Student: The target is a DUF306 domain-containing protein from Hymenobacter: MALLGSCKKEESSSSIQRTRWMLVQVEDFPVTLSSYSPTFSSYIQFNTDSKTEGLAPCNSFGGTYVLGTGTQLRITQQASTRTTCAAQNIEDRYLNALPRTTRYEISGRELRLFDAATPTPILVFSAAD

The starting antibody Fv is: VH: EVQLVQSGPELKKPGASVKVSCKASGYTFTTYAMNWVRQAPGQGLEWMGWISTGKGKPTYADDFKGRFVFSLDTSVSTAYLQISSLKAEDTAVYYCERLTYRSNWGQGTLVTVSS VL: DIQVTQSPSSLSASVGDRVTITCITSTDEIYELNWYQQKPGKVPKLLISGANRLQPGVPSRFSGSGSGTDFTLTISSLQPEDVATYYCLQFSDDSWTFGQGTKVEIK

A model of the two together, with the target as the first chain:
């Protein structure tokens, strides 16, 4: 019989992780932004290996993230491809908001990201179906 | 379930005012902007603008700057469209919409303006 | 600002027919083009986002294509429940414009 009490399982059930978070708002601007990919619209995903992956309208991007205590979140070392397209302005706002993130909130199927300065979200996402 | 429930139909005379309400439920109201869309009888859809529910800041399409005012009451998760100095051409169905990856629409509010 | 020309304004087709609706924007400087369906007496419903991405629950007979200024909604095999008016919507920073609509009927 295995000694279950001697095995420590790290609590890895964060609702932020693994979900494909579809971009639905950049600051106050409501969006349904496609991407250059034929498969998915603009999104971010927080993989369990501490890496981000995502699509923006013109480019793919990825990097790392760190979960702190509670809802603390840092999104770090993001790198993107360098294609321009008609949606460059809203893409730039989206990608520039990611490293400003200091915390998140999840309510149902909604992910909201916040910077240090304001009580309103700087990015809003909805869970993919 | 996300729901947007609008106030009932209105019959008004030219020169009057009307205030259409749109009560949201099933999500955090202050997270998503609220769009307003007009559809005159037998006509297509017209985007009127949106209001930031977090900041309360409206944005109006050019044709709707003036007599049309968007507002909120966040304590009851409700957006409002007020139309002043009503004209016959304001006769239309007015929709609220929450645009996200999915789109959620109110049932529409018919405003009829006749003398 | 940005004009959207949708064609045809109406069409009548038989069950099983292929139906094509087009939207042409006055500029390619738009963020997205979406397609909406409004059945008689119903509220509008988002059908396709980003020119070609079906919303969940939308039948696979619907498809969207196009880029730049020219966009197309296709119904590969028209069904009785597809009787509706279809609208495209372009949006950019502060300019959102619906096409004037295409009314689809069954012969």
């Amino acid at each position: 019989m295995a000694l279950l009490g001697s095995c420590k399982k790290e609590e890895s059930s964060s609702s932020i992780q693994r979900t494909r978070w579809m971009l639905v708002q950049v600051e106050d601007f409501p969006v349904t932004l496609s991407s250059y990919s034929p498969t998915f619209s603009s999104y971010i995903q927080f993989n369990t290996d501490s890496k981000t992956e995502g699509l923006a309208p013109c480019n793919s991007f990825g990097g790392t993230y760190v979960l702190g205590t509670g809802t603390q979140l840092r999104i770090t070392q993001q790198a993107s491809t360098r294609t321009t397209c008609a949606a460059q302005n809203i893409e730039d706002r989206y990608l520039n908001a990611l490293p400003r993130t200091t915390r998140y909130e999840i309510s149902g199927r909604e992910l909201r990201l916040f910077d240090a300065a304001t009580p309103t979200p700087i990015l809003v996402f909805s869970a993919a179906d | 379930e996300v729901q947007l429930v609008q106030s009932g139909p209105e019959l008004k005379k030219p020169g009057a005012s009307v205030k259409v309400s749109c009560k949201a439920s099933g999500y955090t109201f202050t997270t998503y902007a609220m769009n307003w869309v007009r559809q005159a009888p037998g006509q297509g859809l017209e985007w009127m603008g949106w209001i930031s529910t977090g900041k309360g800041k409206p944005t109006y399409a050019d044709d709707f700057k003036g007599r049309f005012v968007f507002s909120l009451d966040t304590s009851v998760s409700t957006a409002y469209l007020q139309i002043s100095s009503l004209k016959a051409e304001d006769t239309a169905v007015y929709y609220c919409e929450r645009l996200t990856y999915r789109s959620n629409w109110g049932q529409g509010t018919l405003v009829t303006v006749s003398s | 600002d940005i004009q959207v020309t949708q064609s045809p304004s109406s069409l009548s087709a038989s069950v099983g027919d292929r139906v094509t609706i087009t939207c042409i924007t006055s500029t390619d400087e738009i963020y997205e083009l979406n397609w909406y369906q409004q059945k008689p007496g119903k509220v509008p419903k988002l059908l396709i986002s980003g020119a070609n991405r079906l919303q969940p629950g939308v039948p696979s007979r619907f498809s969207g294509s196009g880029s730049g200024t020219d966009f197309t909604l296709t119904i590969s095999s028209l069904q009785p429940e597809d009787v509706a008016t279809y609208y495209c919507l372009q949006f950019s920073d502060d300019s959102w414009t619906f096409g004037q609509g295409t009314k689809v009927e069954i012969k």

Tutor: All structures and binding effects here are inferred by computation, and none is measured.

Student: Numbering each chain sequentially, we begin with light E to I at position 32. What happens?

Tutor: The glutamate lies against target T32, L33 and S34, hydrogen-bonding to the side chain and backbone of S34. Replacing it brings a large predicted loss. No reliable binding arrangement emerges, perhaps because nothing compensates for the lost bonds. The starting design remains the incumbent, our best so far.

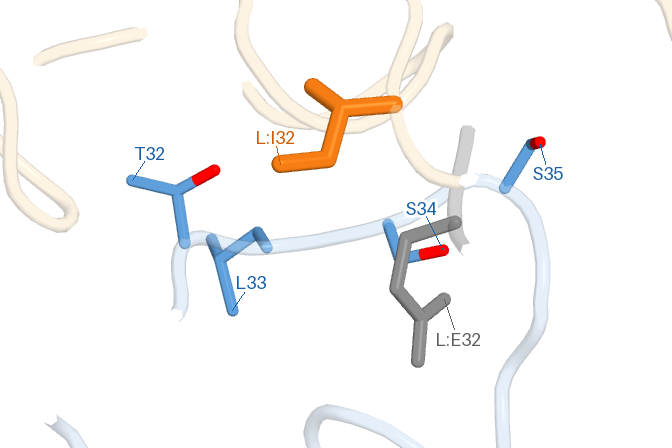
Light E to I at position 32, with the old side chain gray, the new one orange and target T32, L33, S34 and S35 blue. These views use one predicted model apiece and draw its polar contacts as dashes; the text goes by what most predictions agree on, which may be fewer bonds.

Student: What about light A to V at position 51?

Tutor: The alanine has no consistent target contact, and the substitution is predicted to be tolerated, without benefit. Valine doesn't engage either, while some contacts with target T32 and V24 disappear elsewhere. Alanine stays.

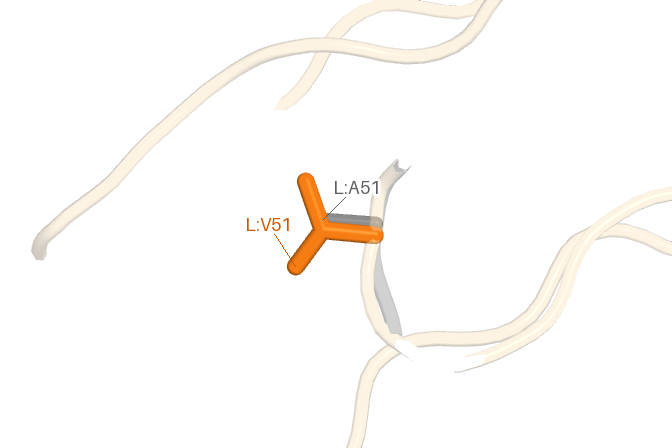
Light A to V at position 51, with the old binder overlaid on the new pose.

Student: Next come heavy T to D at position 28, light E to L at position 29 and light F to E at position 91.

Tutor: Heavy T28 grazes target S107, E110 and R112, light E29 grazes target A86, and light F91 rests on target T32. The combination is predicted to be severely damaging. The complex becomes uncertain, and no single substitution can be blamed.

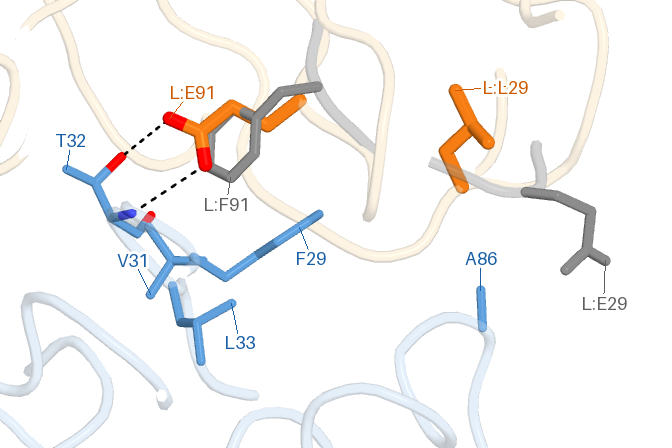
Light F to E at position 91 and E to L at position 29, with target F29, T32 and A86.

Student: And light E to Q at position 32, G to R at position 50 and R to K at position 53?

Tutor: Light E32 bonds to target S34, which light G50 brushes, and light R53 leans on target S41. This round gives a large predicted loss. Without a trustworthy pose, the effects of losing a negative charge and adding a bulky positive one remain guesses.

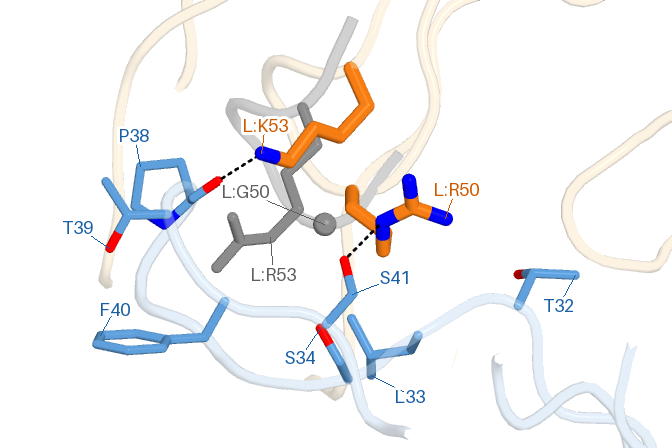
Light R to K at position 53 and G to R at position 50, near target S34 and S41.

Student: How does light E to F at position 32 fare?

Tutor: Giving up glutamate's contacts with target T32 through S34 is again predicted to be very damaging. The antibody has no dependable placement, suggesting that an aromatic ring alone cannot replace those hydrogen bonds.

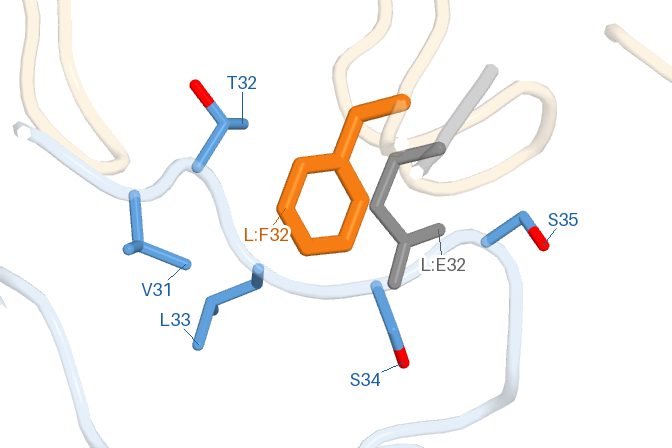
Light E to F at position 32, beside target V31 through S35.

Student: What does heavy A to N at position 33 do?

Tutor: The alanine touches target P30 and bonds through its backbone to target Q25. Predicted binding is essentially unchanged. Asparagine bonds to the backbone of target D28, but heavy S52 loses its bond to that residue and some packing elsewhere goes, so the effects may cancel. The incumbent stands.

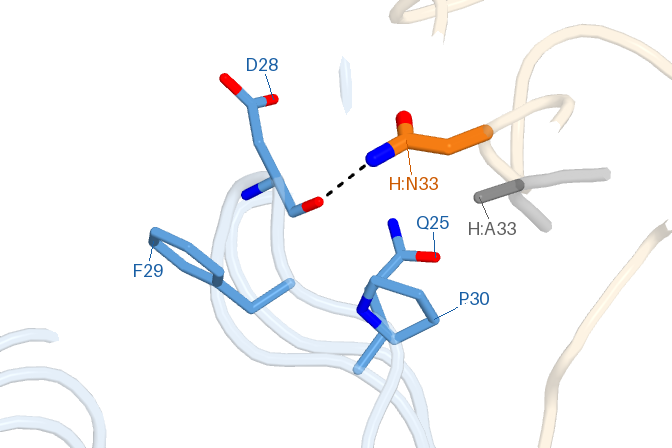
Heavy A to N at position 33, with target Q25, D28, F29 and P30.

Student: Now take heavy S to F at position 52, with light Y to L at position 31 and P to K at position 56.

Tutor: Heavy S52 hydrogen-bonds to target D28, light Y31 nestles against target F29, A87 and I90, and light P56 skims target D129. The predicted loss is large, leaving no credible pose. Removing either the serine's bond or the tyrosine's broad surface could contribute.

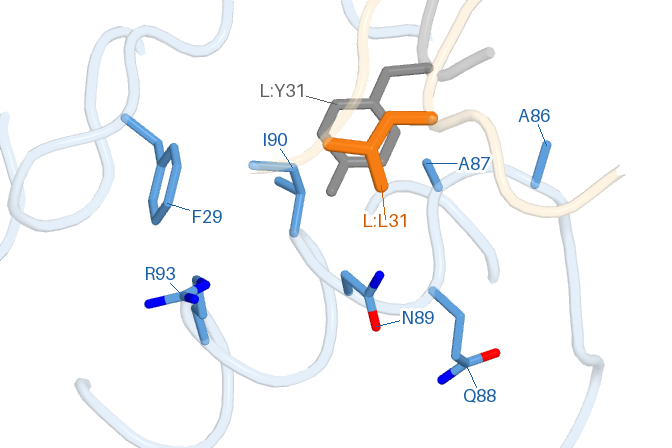
Light Y to L at position 31, among target F29, A87 and I90.

Student: And light N to S at position 34?

Tutor: The asparagine hydrogen-bonds to target T32. Its replacement is predicted to be tolerated, though it isn't adopted. The shorter serine makes no lasting contact and some packing elsewhere lapses, so that bond seems dispensable here.

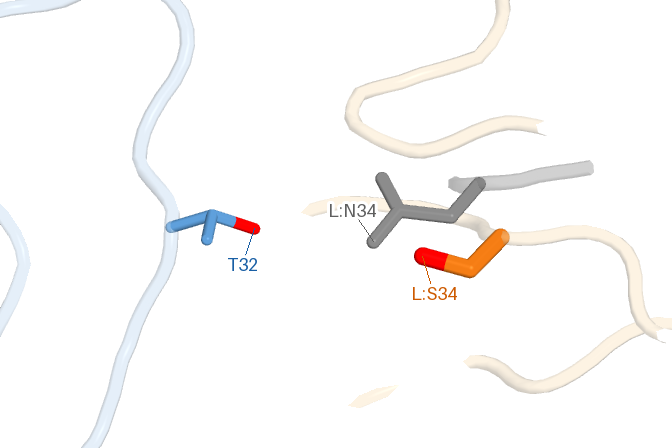
Light N to S at position 34, beside target T32.

Student: What follows from light F to G at position 91?

Tutor: The ring rests on target T32. Removing it yields a predicted gain and a new incumbent. Glycine itself makes no stable contact, but the antibody shifts: heavy Y32 meets target Q25, heavy L99 meets target P30, and light I30 meets target L33. Some heavy-chain packing against target V24, E110 and V124 is lost. Less bulk may let the loops settle more favorably.

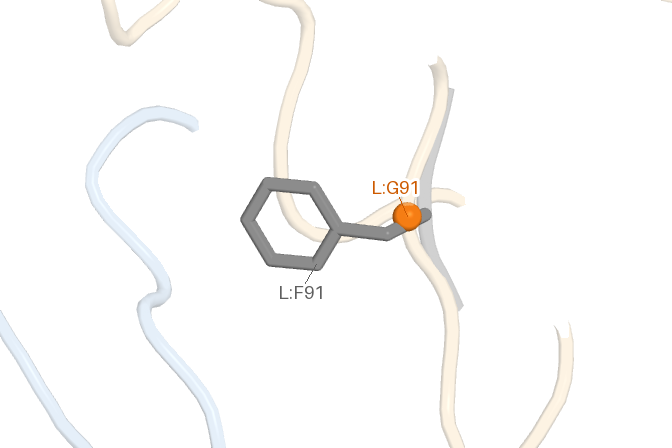
Light F to G at position 91, with the old binder superimposed on the new pose.

Student: On that background, what about heavy Y to R at position 101?

Tutor: The tyrosine now lies against target V24, E110 and S126, hydrogen-bonding to E110. The substitution is predicted to be highly damaging. Arginine keeps only target V24, forming no salt bridge with E110, and the pose shifts, undoing the new heavy L99 and light I30 contacts while adding others. A ring tipped with a hydroxyl probably suits this patch better than a flexible charge.

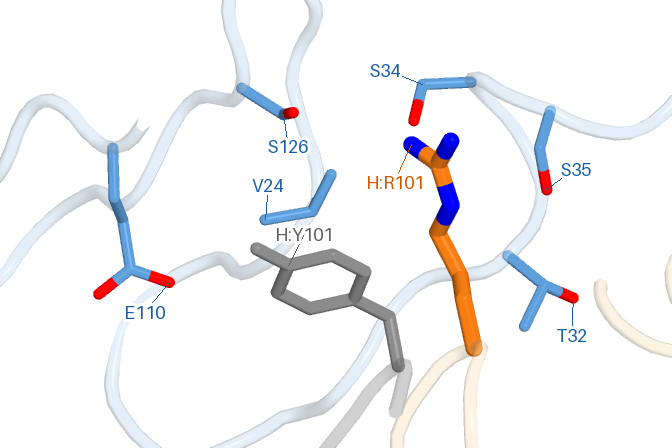
Heavy Y to R at position 101, with target V24, E110 and S126.

Student: Then there are heavy G to N at position 54, T to I at position 100 and Y to L at position 101.

Tutor: The backbone of heavy G54 bonds to target T120, heavy T100 just reaches target P30, and heavy Y101 holds the patch around target E110. A large predicted loss follows, with no convincing pose. Losing the tyrosine is a plausible cause, though this round doesn't isolate it.

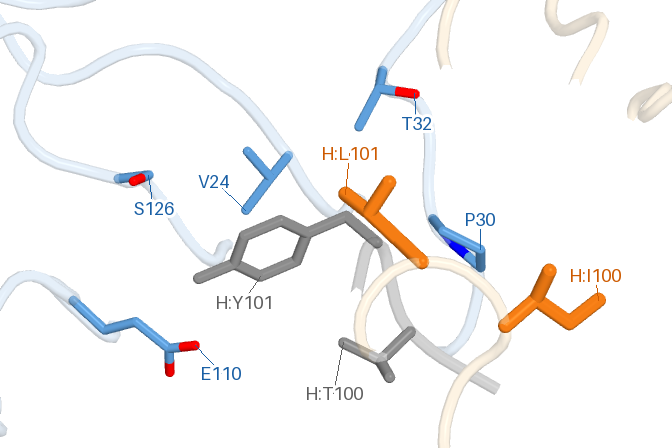
Heavy Y to L at position 101 and T to I at position 100, overlaid on the earlier pose near target V24, P30 and E110.

Student: How about light E to M at position 32?

Tutor: In this incumbent, glutamate bonds to the side chain and backbone of target T32. Methionine is predicted to be strongly damaging, and the binding mode is unresolved. It has similar reach but presumably cannot replace the polar contacts.

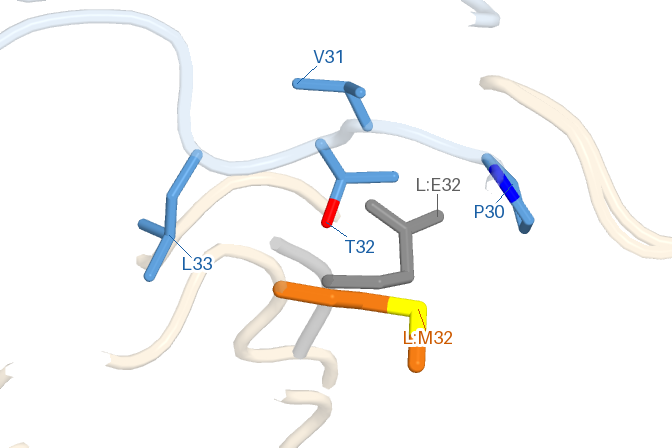
Light E to M at position 32, beside target P30 through L33.

Student: Consider light E to I at position 29, E to Y at position 32 and A to V at position 51.

Tutor: Light E29 touches target A86, light E32 bonds to target T32, and light A51 grazes target L33. Together the substitutions cause a large predicted loss. There are no reliable contacts to explain it.

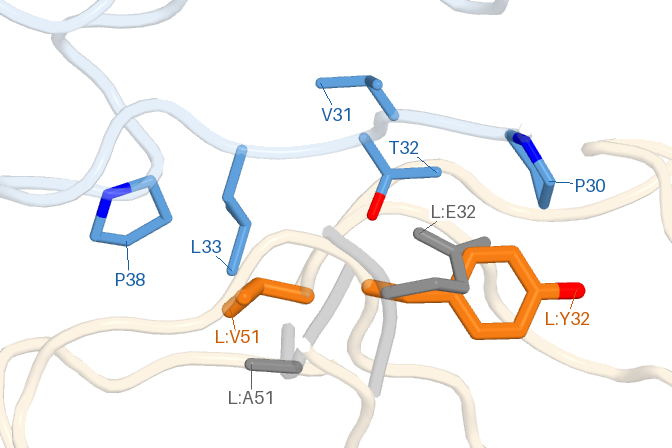
Light E to Y at position 32 and A to V at position 51, with target P30, T32 and L33.

Student: And light E to Y at position 32, S to N at position 92 and D to I at position 93?

Tutor: Light E32 bonds to target T32, light S92 brushes target F29, and light D93 makes a hydrogen bond to target N89 and a salt bridge with target R93. This set is predicted to be advantageous and becomes the incumbent. Tyrosine covers target P30 and T32, isoleucine lies against target F29 and R93, and asparagine has no persistent contact. Light N34 and the backbone of light L33 gain bonds to target T32, while light R53 loses its bond to target S41.

The added packing and bonds may compensate for the glutamate. Since the same tyrosine appears in the previous round, its effect probably depends on its companions, and none earns sole credit.

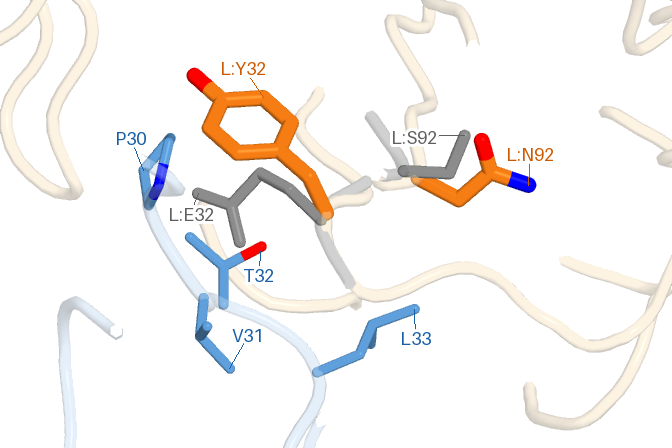
Light E to Y at position 32 and S to N at position 92, near target P30 through L33.

Student: Which design is best overall?

Tutor: The one carrying light Y32, G91, N92 and I93, a large predicted gain over the start, with a confidently modelled interface: VH: EVQLVQSGPELKKPGASVKVSCKASGYTFTTYAMNWVRQAPGQGLEWMGWISTGKGKPTYADDFKGRFVFSLDTSVSTAYLQISSLKAEDTAVYYCERLTYRSNWGQGTLVTVSS VL: DIQVTQSPSSLSASVGDRVTITCITSTDEIYYLNWYQQKPGKVPKLLISGANRLQPGVPSRFSGSGSGTDFTLTISSLQPEDVATYYCLQGNIDSWTFGQGTKVEIK

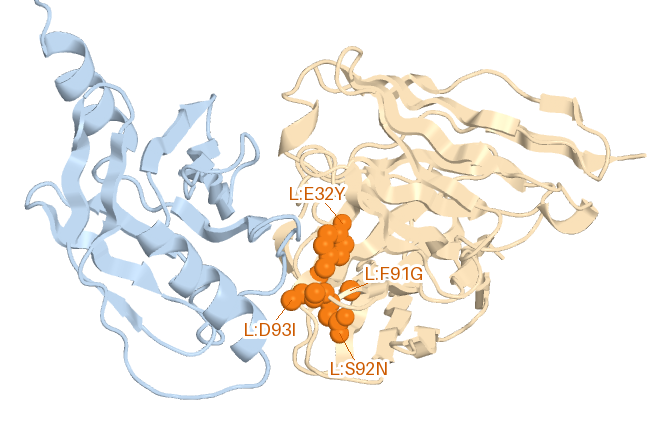
The whole final complex, with the target pale blue, the binder pale orange and side chains differing from the start as orange spheres.

Student: So what does this target want from a binder?

Tutor: The predictions favor a close fit around the target loop from D28 to L33. Target D28 takes a hydroxyl from heavy S52 and a positive charge from heavy K55. Target F29 and P30 take aromatic or aliphatic side chains: heavy W50 and L99, and light Y32, I93 and W96. Target T32 takes hydrogen bonds, including backbone ones, and target L33 meets hydrophobic light I30 and F71. Tyrosines serve the flanks, with light Y31 against target A87 and I90, and heavy Y101 against target V24, E110 and S126.

They also favor glycine over phenylalanine at light position 91. They disfavor trading heavy Y101 for arginine, despite the nearby acid, and replacing light E32 with a hydrophobic residue without compensating changes.